Engineer: The target is 7-cyano-7-deazaguanine synthase from Campylobacter jejuni. The site lies mainly on a helix and loops near its C-terminus, and the design is a 63-residue minibinder.

Target: MSKKALCIISGGMDSTLCAYLAKKEGYEIIALHFDYEQRTQEKEKECFKQICKALKVEKSYILDVSFIKDIGGNALTDKSIDIPKNELCTSDTPPITYVPFRNGIFLSIAGSLAEKENCESIFIGVVEEDGSGYPDCTDEFIQKAQEFINEGTSKNFKVCIKTPLVRLNKAKIVELALKENVPLELTWSCYESEDEACGECDSCLLRLRGFEKAGFKDKIKYKS

Starting binder: MTAADLYFEAFPYFEEQYRKHGGDYPAAVRATMRKFAISERKARMIARVDKSWRADGDDEYFR

Co-folded model of the target and the binder:
């Protein structure tokens, strides 16, 4: 039997690279995308579908987790709150773009689906960043999540959460993605726009800096 | 000029100016504004990204 990996694919660069690394390791890919009514959800879903096509994934899931809107109060899900532009969040408080416990919610669902699909690994594109304000992206959190899933699933099931990018900076991620022939033009990082990336939100700025440090120009379209 | 075109050149220029001016961000911001004919707002965006990368230790020999 071929080994299976559940790959959480947001439509961004990091998760897409993780799926390509899983394929390189010989995994059959089960692709998983979460729709939580974020501002760019339609673009992200389109990117997810195109990425699945490029990976030649035969089984994929788009799961509706819009119930996190009822938890509310963040710029990614609350359209009354403006997405920060020209500003990086470096404080101890979670940034306004933080969705509470997002990766914890995602990994809990992924654990259930991994058991159902008999996946021995879950790939998630987390990057541990000082000053990011995302406590659900740390290596320590991921290790505890793995223990949680394995404690709560069948004794005959065991999963390993793979975080191949956790120690990489964005420049190394871009370099690795290019080396692995990941189609970065199919990915999307902007939190505000769906046609042309704004070039001013935190995600756009980090992406652009990563490409610059890698020595390459980004191929997605940006506003003037 | 797109954001990709601008930042490909402006990020390394700011980094050089910051070092040249002995770690004086305001001076590096002003130099970047002049070099690329951009607003203070855009130059300060570049400065904040540079500050974030320095704080994270993301130079090639860290992490």
């Amino acid at each position: 039997m071929s080994k299976k990996a559940l790959c959480i694919i947001s439509g961004g660069m990091d998760s897409t690279l993780c799926a390509y690394l899983a394929k390189k390791e010989g995994y059959e890919i089960i692709a998983l995308h979460f729709d939580y009514e974020q501002r760019t959800q339609e673009k992200e879903k389109e990117c997810f579908k195109q990425i699945c096509k490029a990976l030649k994934v035969e089984k994929s899931y788009i799961l509706d987790v819009s119930f996190i809107k009822d938890i509310g109060g963040n710029a990614l899900t609350d359209k009354s709150i403006d997405i920060p532009k020209n500003e990086l969040c470096t404080s101890d408080t979670p940034p306004i773009t933080y969705v509470p416990f997002r990766n914890g919610i995602f990994l809990s669902i992924a654990g259930s689906l991994a058991e159902k699909e008999n996946c021995e690994s879950i790939f998630i594109g987390v990057v541990e960043e000082d000053g990011s304000g995302y406590p659900d992206c740390t290596d320590e959190f991921i290790q505890k999540a793995q223990e949680f899933i394995n404690e709560g699933t069948s004794k005959n099931f065991k999963v390993c959460i793979k975080t191949p990018l956790v120690r990489l900076n964005k420049a190394k991620i871009v370099e690795l993605a290019l080396k692995e022939n990941v189609p970065l033009e199919l990915t999307w990082s902007c939190y505000e726009s769906e046609d042309e990336a704004c070039g001013e939100c935190d995600s756009c700025l980090l992406r652009l800096r990563g490409f610059e440090k890698a020595g390459f120009k980004d191929k997605i379209k940006y506003k003037s | 000029m797109t954001a990709a075109d601008l930042y490909f050149e402006a990020f390394p220029y700011f980094e050089e100016q910051y070092r040249k001016h002995g770690g004086d961000y305001p001076a590096a911001v002003r130099a970047t504004m002049r070099k690329f004919a951009i607003s203070e707002r855009k130059a300060r965006m570049i400065a904040r990204v540079d500050k974030s990368w320095r704080a994270d230790g993301d130079d090639e020999y860290f992490r």

Analyst: Every structure and binding outcome here comes from computational prediction rather than measurement.

Engineer: Does A3→N, in the binder's helix 1, reduce affinity?

Analyst: No, predicted affinity holds, so the start remains the running best. Alanine rests against target Y222; asparagine instead hydrogen bonds to target E200 and, backbone to backbone, K223. The binder shifts and its R41 loses a salt bridge to E200, perhaps cancelling the gain.

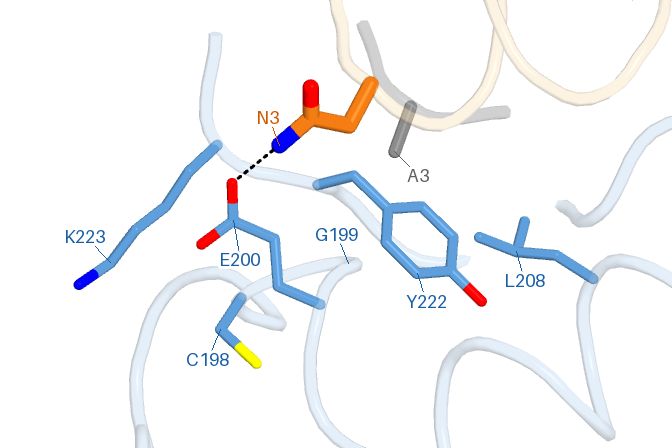
A3→N near target E200, Y222 and K223, with the old side chain gray, the new orange and target residues blue. Throughout, dashed lines are the polar contacts of just the one model drawn; the text follows the consensus of the predictions, so the two can differ.

Engineer: What happens to binding with A27→K, in helix 2?

Analyst: Predicted binding stays put, and the mutation is dropped. Although the binder shifts, neither side chain makes lasting contact with the target.

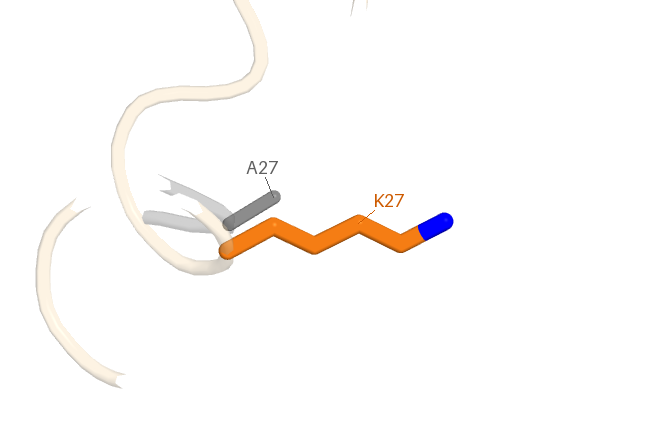
A27→K, with no target residue close enough to draw.

Engineer: Explain what the loop mutation W53→L does.

Analyst: It leaves modelled binding about unchanged, so W53 stays. Leucine retains target N169 and R209 but gives up K170, G210 and K213, suggesting tryptophan's wider reach is dispensable.

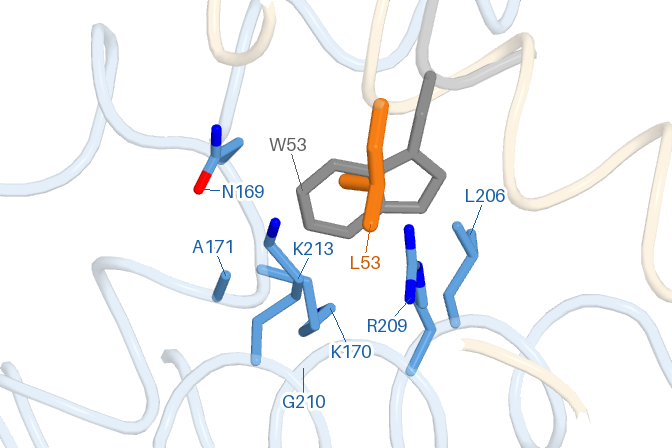
W53→L near target N169, K170, R209 and K213.

Engineer: Is the binder improved by M45→Y, in helix 3?

Analyst: It appears not; predicted binding worsens. Methionine fits among target N86, E200 and L205, where a rigid ring may be too bulky. The variant cannot be placed reliably, so its contacts are unknown.

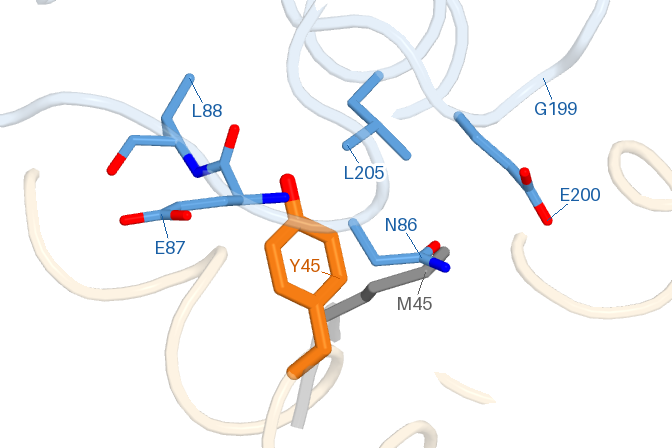
M45→Y near target N86, E200 and L205.

Engineer: Evaluate A4→M with D5→Q, both in helix 1, against the running best.

Analyst: The pair is predicted to match it and is not kept. Position 4 trades target Y222 for L208, K217 and D218, while neutral glutamine loses aspartate's salt bridge to target K217. Extra packing may offset the lost charge pair.

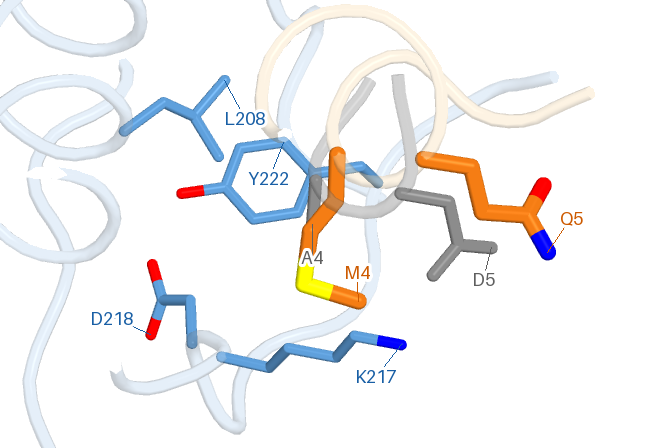
A4→M and D5→Q near target L208, K217, D218 and Y222.

Engineer: Does E15→Y, further along helix 1, reduce affinity?

Analyst: Yes, predicted affinity falls. Glutamate forms salt bridges with target R209 and K213, which uncharged tyrosine cannot replace. That is a plausible cause, though the variant's placement is uncertain.

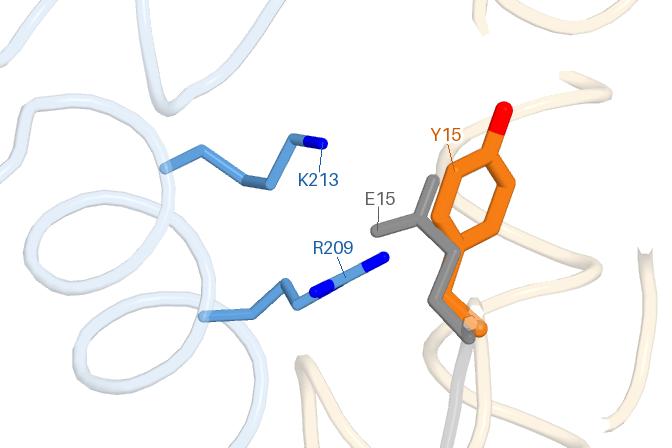
E15→Y near target R209 and K213.

Engineer: What happens when A3→N comes with F11→H, also in helix 1?

Analyst: Predicted binding goes up, making this the running best. Position 3 leaves target Y222 to lie against G199 and hydrogen bond with the C198 and K223 backbones. Phenylalanine at 11 touches target L208, R209 and E212; histidine concentrates on E212, adding a hydrogen bond. Since A3→N alone changes little, histidine probably matters, by itself or together with asparagine.

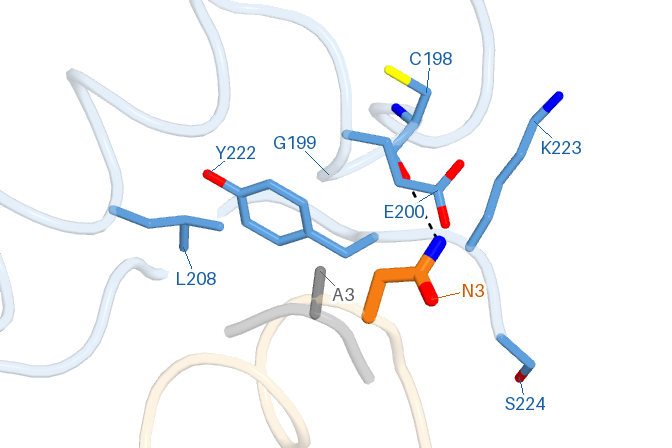
A3→N near target C198, G199 and K223.

Engineer: Explain what A4→P with F8→S does.

Analyst: It severely impairs modelled binding, leaving no dependable pose. In the running best, binder A4 meets target Y222, and binder F8 covers target L208, F211, E212 and K217. Proline may distort helix 1 and serine removes a broad nonpolar surface, but their effects cannot be separated.

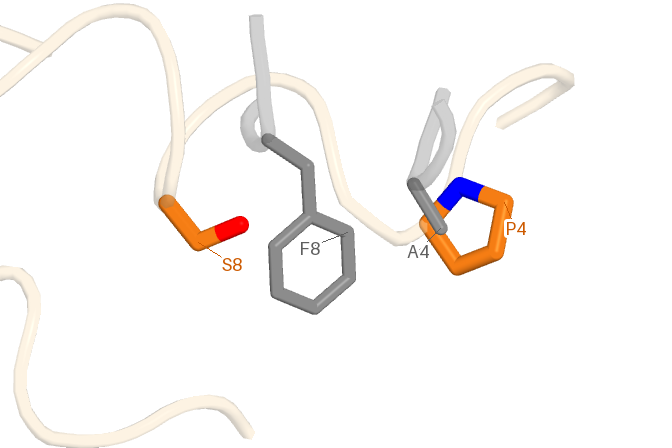
A4→P and F8→S, with the old binder overlaid on the new pose and no target residue in range.

Engineer: Is the binder improved by D50→Q, in a loop?

Analyst: Apparently not; computed binding weakens. Aspartate touches target L206 and pairs with the charge of R209. Glutamine lies against target D202, L205 and L206, which seems a poor exchange for that salt bridge.

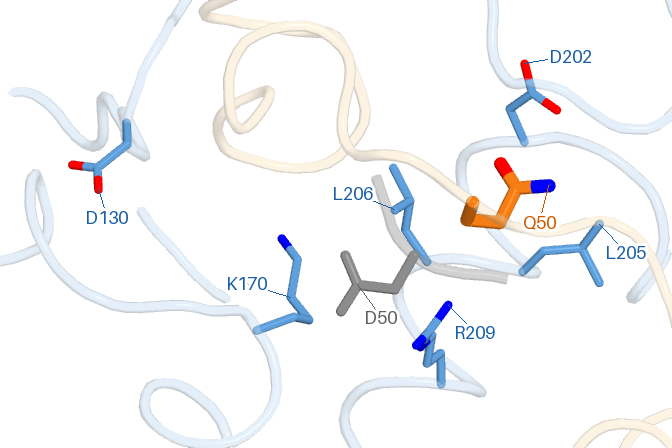
D50→Q near target D202, L205, L206 and R209.

Engineer: Evaluate F8→R together with the loop mutation S52→R.

Analyst: It is expected to fall far short of the running best, and its pose is unresolved. Binder S52 only grazes target D130, whereas binder F8 sits against target L208 and F211. Putting a charge on that nonpolar patch may be the problem, though either arginine could contribute.

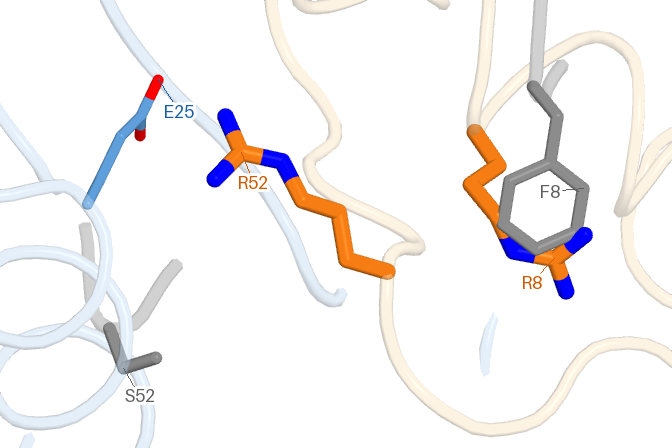
F8→R and S52→R, with the old binder overlaid on the new pose and target E25 drawn.

Engineer: Does Y7→F, in helix 1, reduce affinity?

Analyst: No, it raises predicted affinity and joins the running best. Removing the hydroxyl costs a hydrogen bond to target E212, but the ring keeps L208, R209 and E212 and adds L205 as the binder shifts. A fully nonpolar ring probably suits those target leucines better.

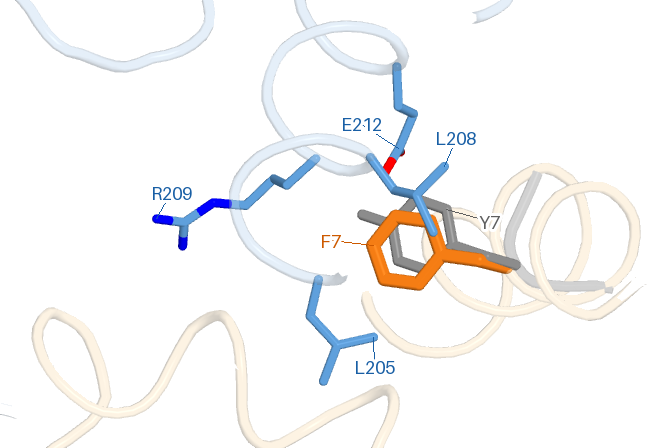
Y7→F near target L205, L208, R209 and E212.

Engineer: What happens to binding in the N3→A variant?

Analyst: It is predicted to go down, so N3 stays. Alanine keeps the backbone hydrogen bond with target K223 but loses the bond to C198 and the contacts with G199 and E200. Asparagine's side chain appears useful in this setting.

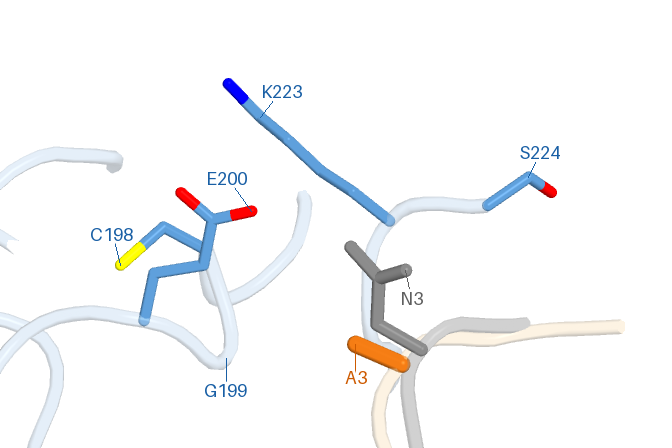
N3→A near target C198, G199, E200 and K223.

Engineer: Explain what F8→Y does.

Analyst: It enhances modelled binding and is carried forward. The ring still lies against target L208, E212 and K217, and tyrosine adds a hydrogen bond to the target D218 backbone. That seems to outweigh the loss of binder D5's salt bridge to K217.

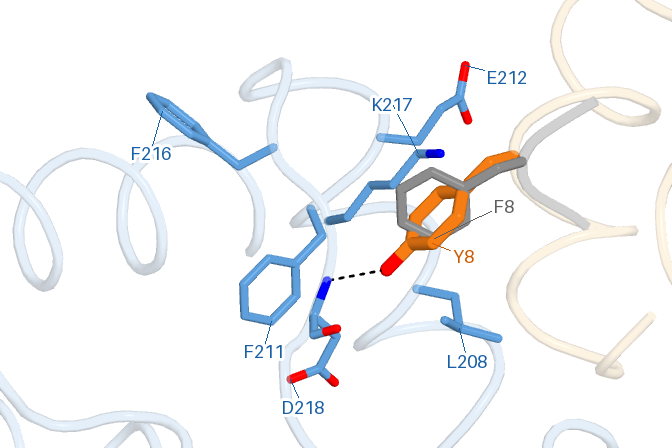
F8→Y near target L208, E212, K217 and D218.

Engineer: Is the binder improved by M1→T, at its N-terminus?

Analyst: It appears not; predicted binding hardly moves, and M1 stays. Either residue merely brushes target S224, and contact changes elsewhere bring no evident net benefit.

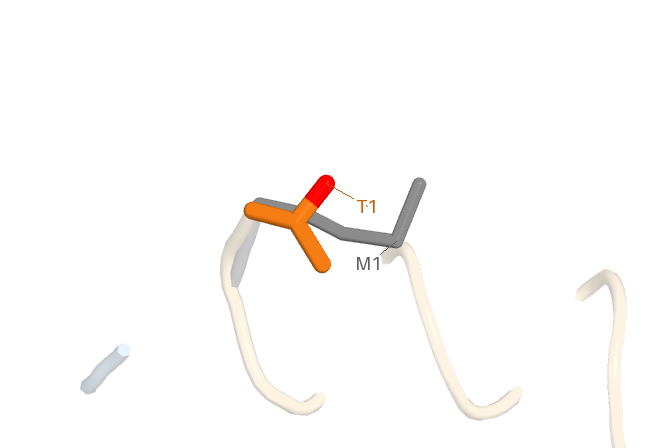
M1→T, with no target residue close enough to draw.

Engineer: Evaluate H11→R against the running best.

Analyst: It is predicted to underperform. Histidine touches target R209 and hydrogen bonds to E212. Arginine still touches E212 but loses the bond and brings a positive charge close to R209, so repulsion is a likely contributor.

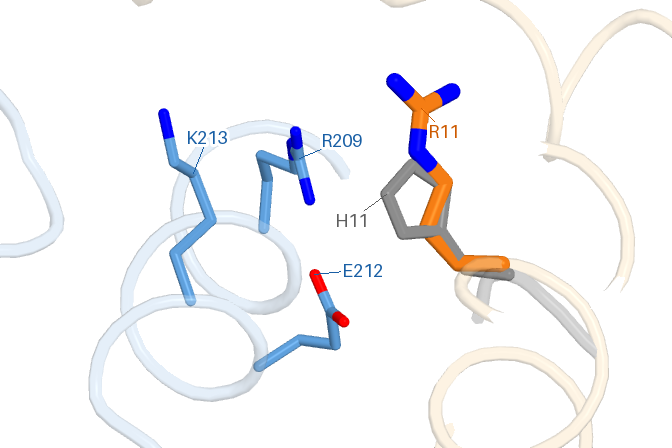
H11→R near target R209, E212 and K213.

Engineer: With binder Y8 in place, does N3→A reduce affinity?

Analyst: Probably, though this prediction is less certain, and N3 is retained. Alanine preserves the contacts with target G199 and K223 but again lacks the hydrogen bond to the C198 backbone, which may explain a decline.

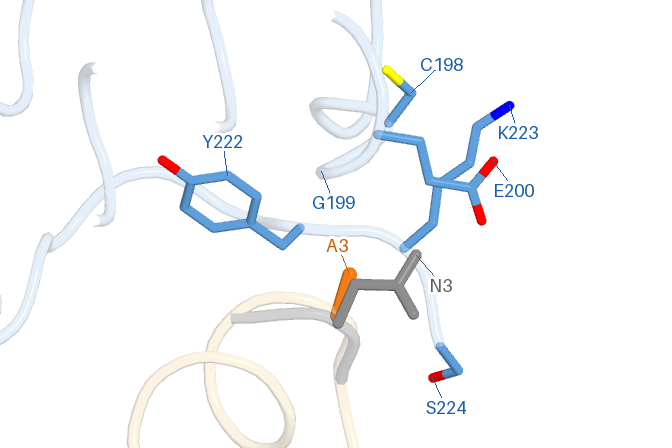
N3→A near target C198, G199 and K223.

Engineer: What happens with Y8→R and M45→H together?

Analyst: Predicted binding drops sharply, with no trustworthy placement. The pair removes both the ring on target L208, with its bond to D218, and the methionine among target N86, E200 and L205. More polar side chains may suit neither spot, but neither mutation can be singled out.

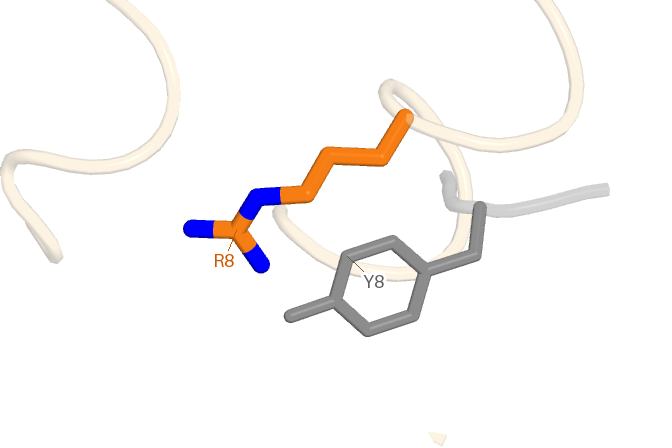
Y8→R, with the old binder overlaid on the new pose and no target residue in range.

Engineer: Which design is best overall?

Analyst: The one carrying A3→N, Y7→F, F8→Y and F11→H. It is predicted to bind far better than the start, with a confidently modelled interface.

Final binder: MTNADLFYEAHPYFEEQYRKHGGDYPAAVRATMRKFAISERKARMIARVDKSWRADGDDEYFR

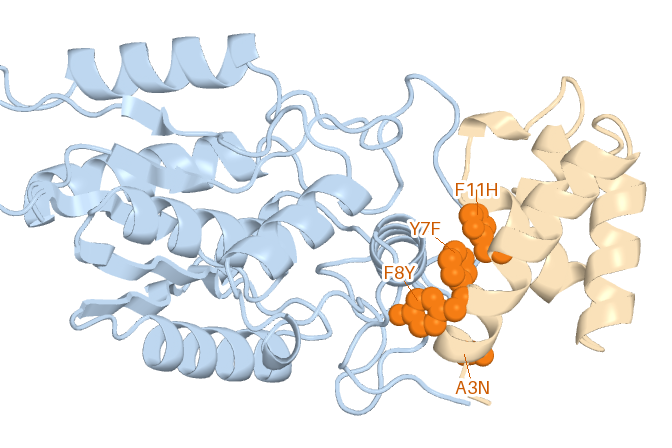
The final complex, with the target pale blue, the binder pale orange and side chains that differ from the start as orange spheres.

Engineer: What does this target want from a binder?

Analyst: On helix 1, the predictions favor aromatic rings over target L208: phenylalanine at 7, which also reaches target L205, and tyrosine at 8, which bonds to the target D218 backbone. Around them, they favor hydrogen bonding from asparagine at 3 to target C198 and from histidine at 11 to target E212.

They also favor keeping flexible methionine at 45 and acidic side chains at 15 and 50, facing target K213 and R209 respectively. The mutations at binder positions 1, 27 and 53 make little difference.

They disfavor neutral replacements for those two acids, tyrosine at 45 and arginine at 11. Every variant lacking a ring at 8 is predicted to bind far worse, although each also carries a second mutation.